Q: The target is the archaeal 50S ribosomal protein L18e: MTSANPLLRYASVMLERAAKEQKAPIWGVASRLLSGPTENRVAINLGRLSRIAAQDGALFVPGKVLGFGSIDKKVVVGAFSFSSSAKSKIESAGGTALTVEQFIKKYPKGSGVKLVK

The starting design is a 64-residue minibinder: MTEEEKKKLIISFYNGLAKALRKNGLDPDKHFEKIFDVMPEVVKTGKSKEAQKKAREELVKELQ

How does it sit?

A: Every structure and outcome here is a computed prediction, not a measurement. The binder's first helix lies against target Pro6, Leu7 and Tyr10, and its second against target Arg9, Tyr10, Val13, Met14 and Arg17. Salt bridges to target Arg9, Arg17 and Glu101 border this largely hydrophobic patch.

Q: What happens with binder Glu3 to Gly and Ile11 to Glu, in the first helix?

A: Glu3 touches target Thr99, and Ile11 target Pro6 and Leu7. The pair is predicted to be deleterious, with no reliable pose. A charge against nonpolar residues may be costly, and glycine may loosen the helix.

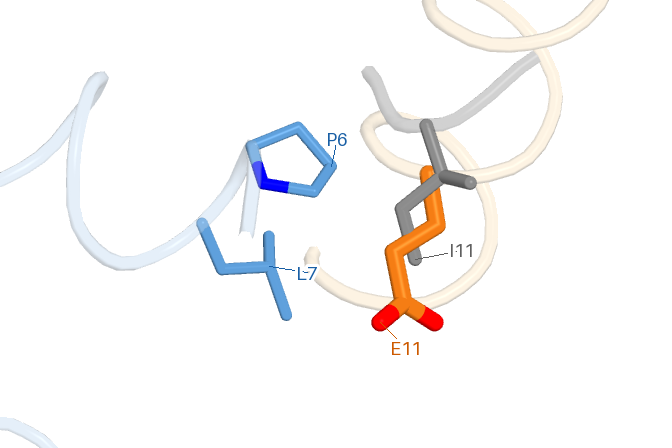
Ile11 to Glu near target Pro6 and Leu7, with the old side chain gray, the new orange and target residues blue. In every panel, a dashed line is a polar contact in that particular model; the description keeps to bonds found in a majority of the models.

Q: Back on the starting design, what about Gly16 to Asp and Phe32 to Tyr?

A: Gly16, in the first helix, has no lasting contact; Phe32, in the second, meets target Arg9 and Val13. This is a predicted gain, and both replacements carry forward. Tyr32 keeps Arg9, while binder Ile10 and Phe36 reach target Pro6. A hydroxyl may suit this polar edge, though either replacement could be responsible.

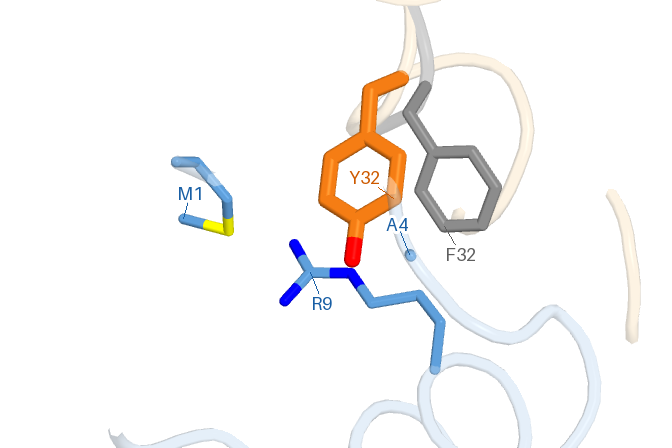
Phe32 to Tyr near target Met1, Ala4 and Arg9.

Q: And binder Lys7 to Ala with Tyr32 to Val?

A: They rest on target Leu7 and Arg9, respectively. The result is a large predicted loss. Ala7 still meets Leu7, but Val32 only grazes Arg9, and binder Pro40 leaves target Met14 and Arg17. The shorter side chains probably support the interface less well.

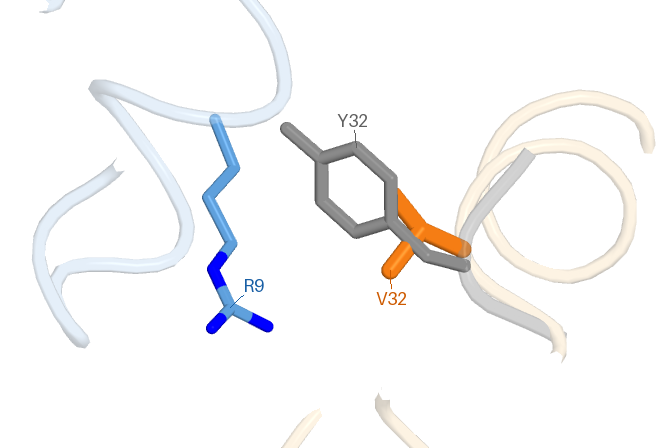
Tyr32 to Val near target Arg9.

Q: How about binder Glu3 to Arg and Met39 to Ser?

A: Glu3 touches target Thr99; Met39, in the second helix, lies against target Tyr10. The design is computed to be strongly unfavorable and cannot be placed confidently. Lost packing around Tyr10 or the charge reversal could explain it.

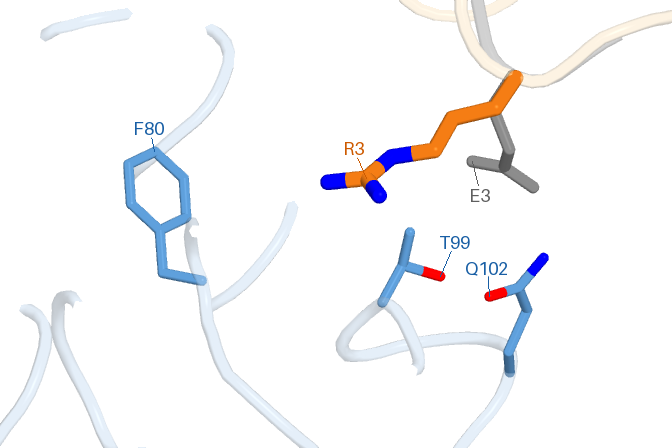
Glu3 to Arg near target Phe80, Thr99 and Gln102.

Q: What do Phe36 to Tyr and Pro40 to Lys do in the binder's second helix?

A: Phe36 currently touches target Pro6 and Arg9, and Pro40 target Tyr10, Met14 and Arg17. The pair is predicted to be beneficial and is kept. The pose shifts: Tyr36 covers target Tyr10, Val13, Met14 and Arg17, Lys40 just brushes Tyr10, and binder Glu3 hydrogen-bonds to target Gln102. Tyrosine may suit this partly polar patch, and removing proline may relax the helix.

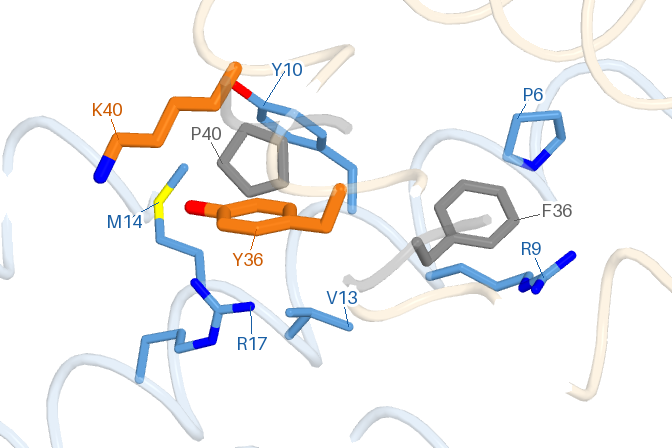
Phe36 to Tyr and Pro40 to Lys near target Tyr10, Val13, Met14 and Arg17.

Q: And binder Tyr14 to Leu with Tyr32 to Phe?

A: Tyr14, in the first helix, touches target Pro6 and hydrogen-bonds to target Arg9; Tyr32 meets target Arg9 and Val13. This is computed to be unfavorable. Leu14 touches target Met1 and Pro6, and Phe32 adds target Met1 and Tyr10. The extra packing may not repay the lost hydrogen bond.

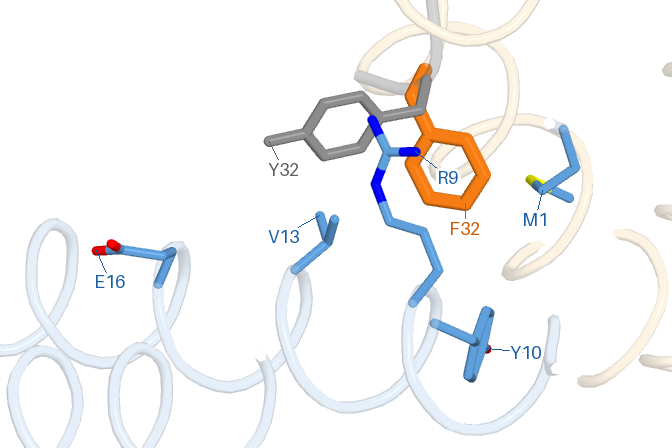
Tyr32 to Phe near target Met1, Arg9, Tyr10 and Val13.

Q: What about binder Ile10 to Gln, Glu33 to Trp, Tyr36 to Leu and Lys40 to Val?

A: Ile10 sits on target Leu7 and Tyr10, Glu33 pairs with target Arg17, Tyr36 covers its patch, and Lys40 grazes target Tyr10. A large loss is predicted, with no dependable pose. A polar residue at 10 and a missing ring at 36 are plausible causes, but neither is isolated.

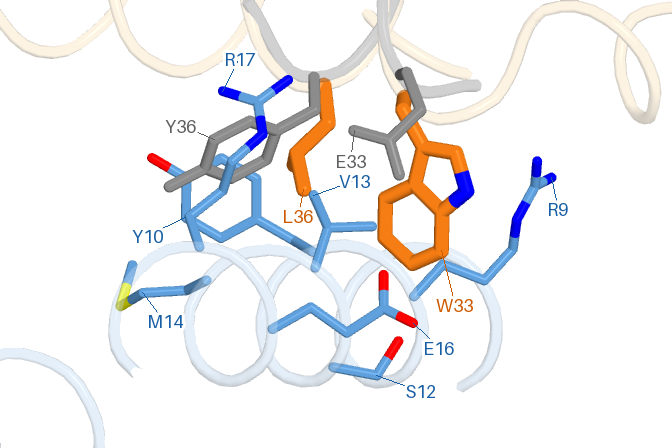
Glu33 to Trp and Tyr36 to Leu near target Tyr10, Val13, Glu16 and Arg17.

Q: And Ala55 to Arg, in the binder's third helix?

A: Ala55 makes no persistent target contact. The replacement is computed to be favorable and joins the best design so far. Arg55 makes none either, so contacts do not explain the gain.

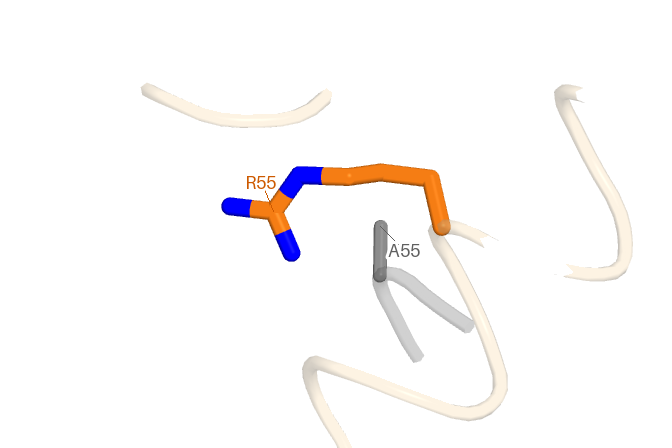
Ala55 to Arg, with no target residue close enough to draw.

Q: What does binder Tyr36 to Asn do?

A: Tyr36 spans target Tyr10, Val13, Met14 and Arg17. The replacement is predicted to be strongly deleterious, leaving the pose uncertain. Small, polar asparagine probably cannot cover that surface, which points to the ring as an anchor.

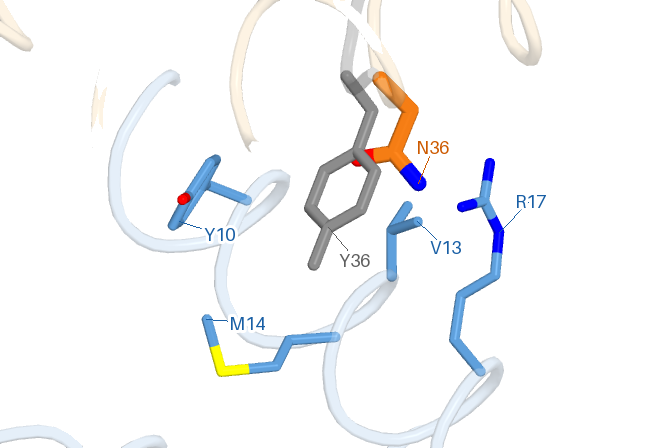
Tyr36 to Asn near target Tyr10, Val13, Met14 and Arg17.

Q: What about binder Asp16 to Phe, Glu33 to Pro, Ile35 to Val and Arg56 to Ala?

A: Only Glu33 has a steady contact, its salt bridge to target Arg17. The set is a predicted gain, and all four carry forward. Pro33 makes a backbone hydrogen bond to Arg17, while the others remain off the interface. Proline may suit the start of the second helix, but the contacts give no clear explanation.

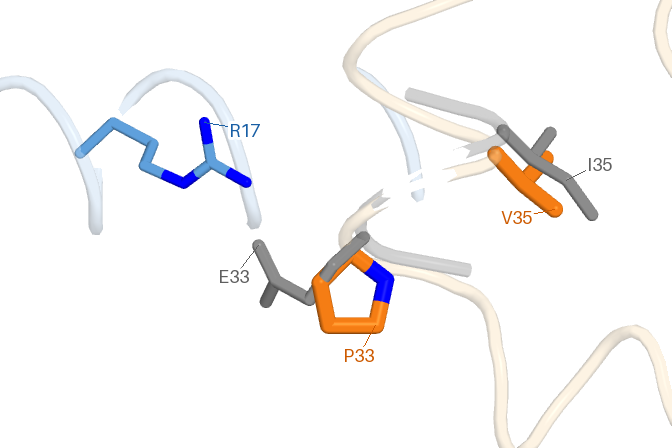
Glu33 to Pro and Ile35 to Val, with target Arg17.

Q: And binder Ile10 to Tyr, Ile11 to Val, Tyr32 to Phe and Tyr36 to Asn?

A: Both isoleucines touch target Leu7, and both tyrosines target Val13. The computed outcome is strongly unfavorable, without a trustworthy pose. Asn36 could suffice, given its effect alone.

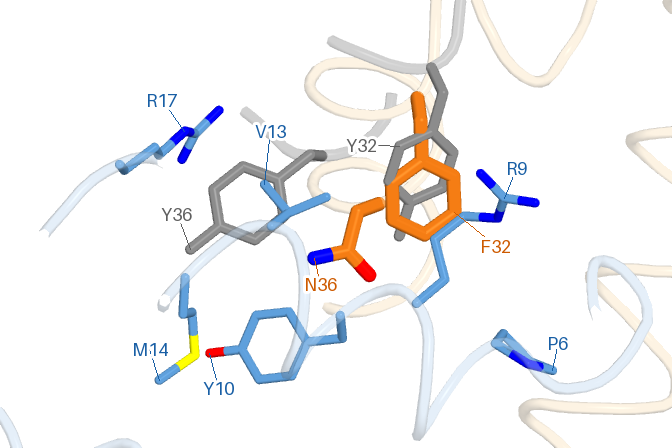
Tyr32 to Phe and Tyr36 to Asn near target Arg9, Tyr10, Val13 and Arg17.

Q: How about binder Glu3 to Asp, Lys7 to Arg, Tyr14 to Phe and Tyr36 to Arg?

A: Glu3 meets target Thr99 and Gln102, Lys7 target Leu7, Tyr14 target Pro6, and Tyr36 its patch. The predicted loss is large, and no clear placement emerges. Arg36 is a likely cause, bringing positive charge beside target Arg17, though the others may contribute.

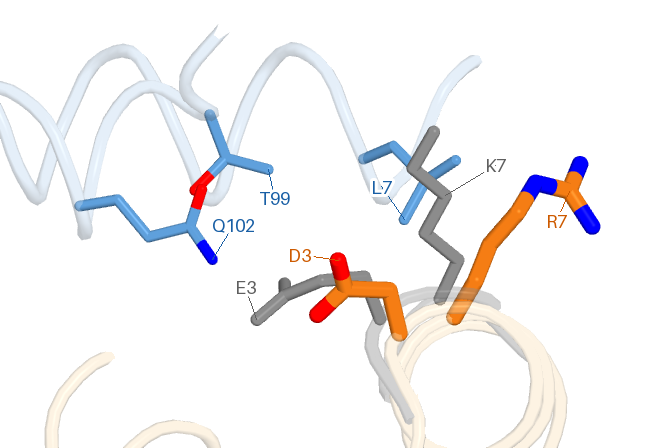
Lys7 to Arg and Glu3 to Asp near target Leu7, Thr99 and Gln102.

Q: And binder Tyr14 to Phe with Tyr32 to Leu?

A: Tyr14 touches target Pro6, and Tyr32 target Arg9 and Val13. The pair is predicted to be deleterious. Phe14 adds Arg9, Leu32 keeps only Val13, and binder Glu3 loses target Thr99 and Gln102. Leucine may lack the ring's reach.

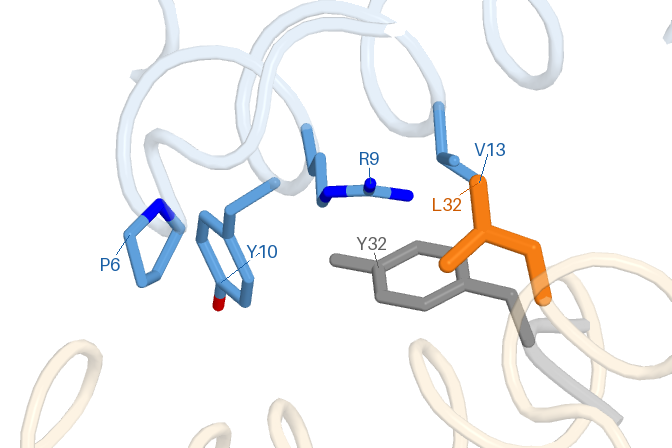
Tyr32 to Leu near target Pro6, Arg9, Tyr10 and Val13.

Q: What does binder Lys7 to Trp do?

A: Lys7 lies along target Leu7. The replacement is computed to be strongly unfavorable. Trp7 meets target Phe80 instead, the pose shifts, and the links from binder Glu3 and Lys6 to target Gln102 and Glu101 break. The bulky ring seems to displace this end of the helix.

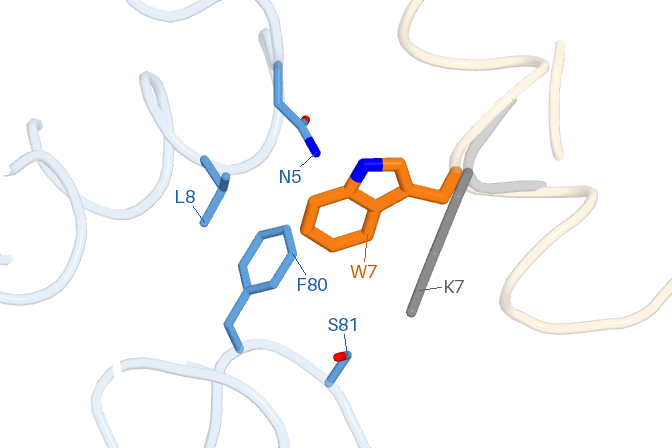
Lys7 to Trp near target Asn5, Leu8, Phe80 and Ser81.

Q: What about binder Tyr32 to Phe and Tyr36 to Phe?

A: Together they cover target Arg9, Tyr10, Val13, Met14 and Arg17. A loss is predicted. The phenylalanines touch the same residues, so at least one hydroxyl appears to help, for reasons the contacts do not reveal.

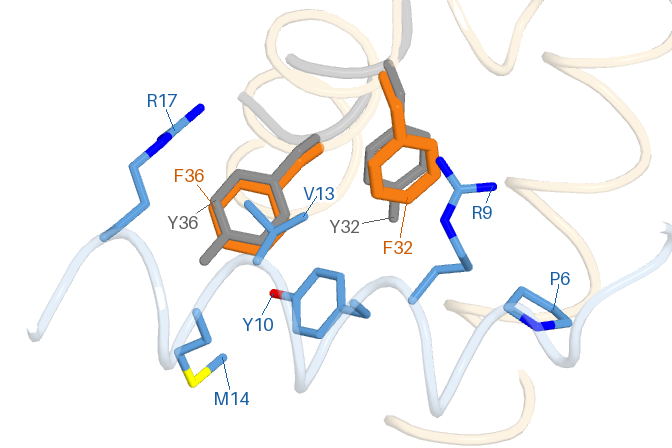
Tyr32 to Phe and Tyr36 to Phe near target Arg9, Tyr10, Val13 and Arg17.

Q: And binder Ile10 to Phe, Tyr32 to Ile, Tyr36 to Val and Leu59 to Phe?

A: Ile10 touches target Leu7 and Tyr10, the tyrosines share target Val13, and Leu59, in the third helix, has no stable contact. The set is predicted to be strongly deleterious, with the pose unresolved. Branched side chains probably substitute poorly for the two broad rings.

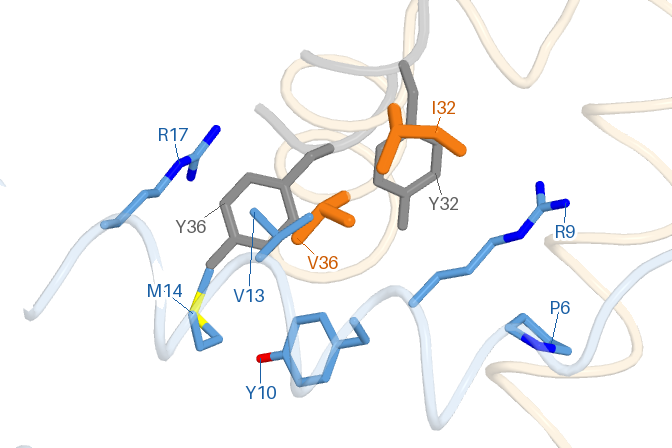
Tyr32 to Ile and Tyr36 to Val near target Arg9, Tyr10, Val13 and Met14.

Q: How about Asp29 to Gln, in the loop before the binder's second helix?

A: Asp29 hydrogen-bonds to target Thr2 and forms a salt bridge with target Arg9. The replacement is predicted to be neutral and is not kept. Gln29 only skims Arg9, suggesting those polar links add little, perhaps because water competes for them.

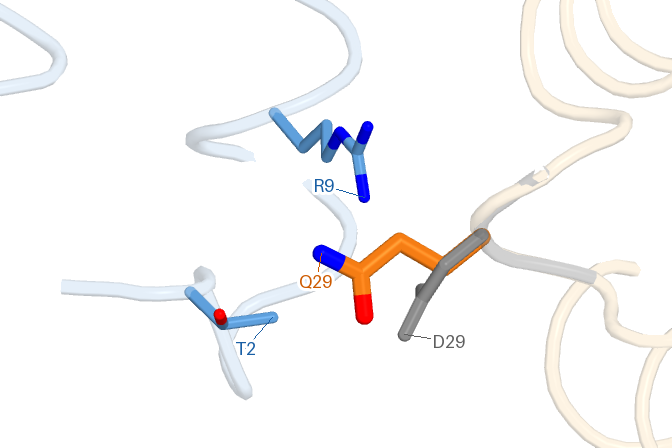
Asp29 to Gln near target Thr2 and Arg9.

Q: And binder Ile10 to Ala, Ile11 to Val, Tyr36 to Leu and Asp37 to Ser?

A: The isoleucines meet target Leu7, Tyr36 covers its patch, and Asp37 pairs with target Arg17. This is a large predicted loss, with no reliable pose. Shrinking all four probably strips away both packing and a salt bridge.

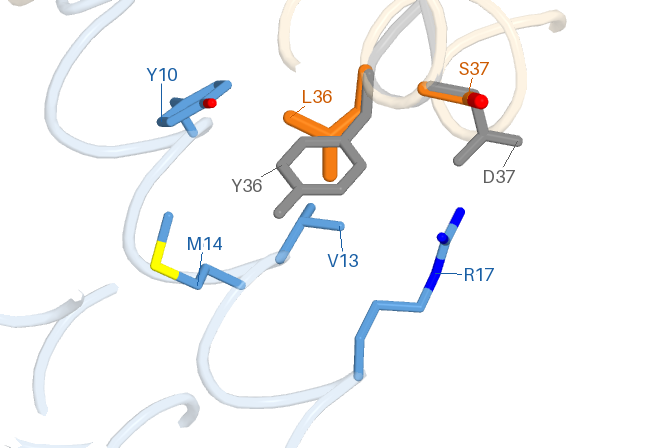
Tyr36 to Leu and Asp37 to Ser near target Tyr10, Val13, Met14 and Arg17.

Q: What does binder Tyr32 to Leu do alone?

A: Tyr32 rests on target Arg9 and Val13. The replacement is computed to be unfavorable. Leu32 retains only Val13, and although binder Tyr14 gains a hydrogen bond to Arg9, that apparently cannot replace the ring's packing.

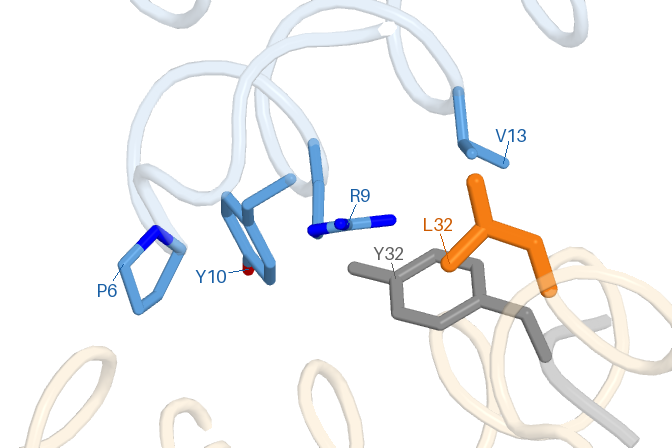
Tyr32 to Leu near target Pro6, Arg9, Tyr10 and Val13.

Q: Which design is best overall?

A: It carries Gly16 to Phe (by way of Asp), Phe32 to Tyr, Glu33 to Pro, Ile35 to Val, Phe36 to Tyr, Pro40 to Lys, Ala55 to Arg and Arg56 to Ala. It is a large predicted gain over the start, with a confidently modelled interface: MTEEEKKKLIISFYNFLAKALRKNGLDPDKHYPKVYDVMKEVVKTGKSKEAQKKRAEELVKELQ

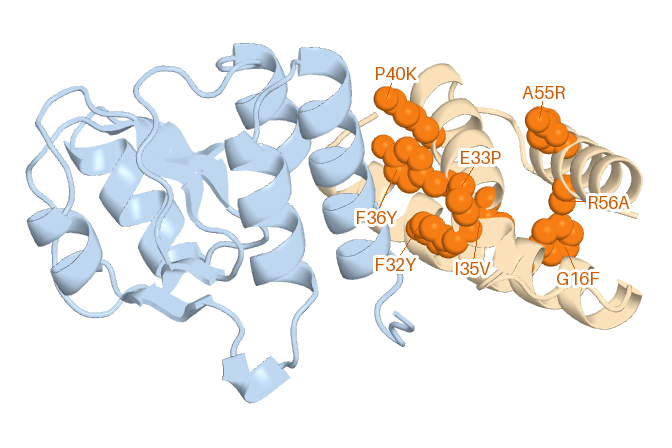
The final complex, with the target pale blue, the binder pale orange and side chains that differ from the start as orange spheres.

Q: What does this target want from a binder?

A: The predictions favor tyrosine at binder position 36, over target Tyr10, Val13, Met14 and Arg17, and another at 32, against target Arg9 and Val13. Binder Ile10, Ile11, Tyr14 and Met39 supply hydrophobic packing around target Pro6, Leu7 and Tyr10, though none is replaced alone. At the rim, binder Glu3, Lys6 and Asp37 make polar links to target Gln102, Glu101 and Arg17, while binder Asp29's salt bridge appears dispensable.

The predictions disfavor tryptophan at binder position 7, leucine at 32, removing the hydroxyls from 32 and 36 together, and every design with a polar residue at 10, 11 or 39. Above all, they favor keeping a ring at 36: every design without one is a large predicted loss.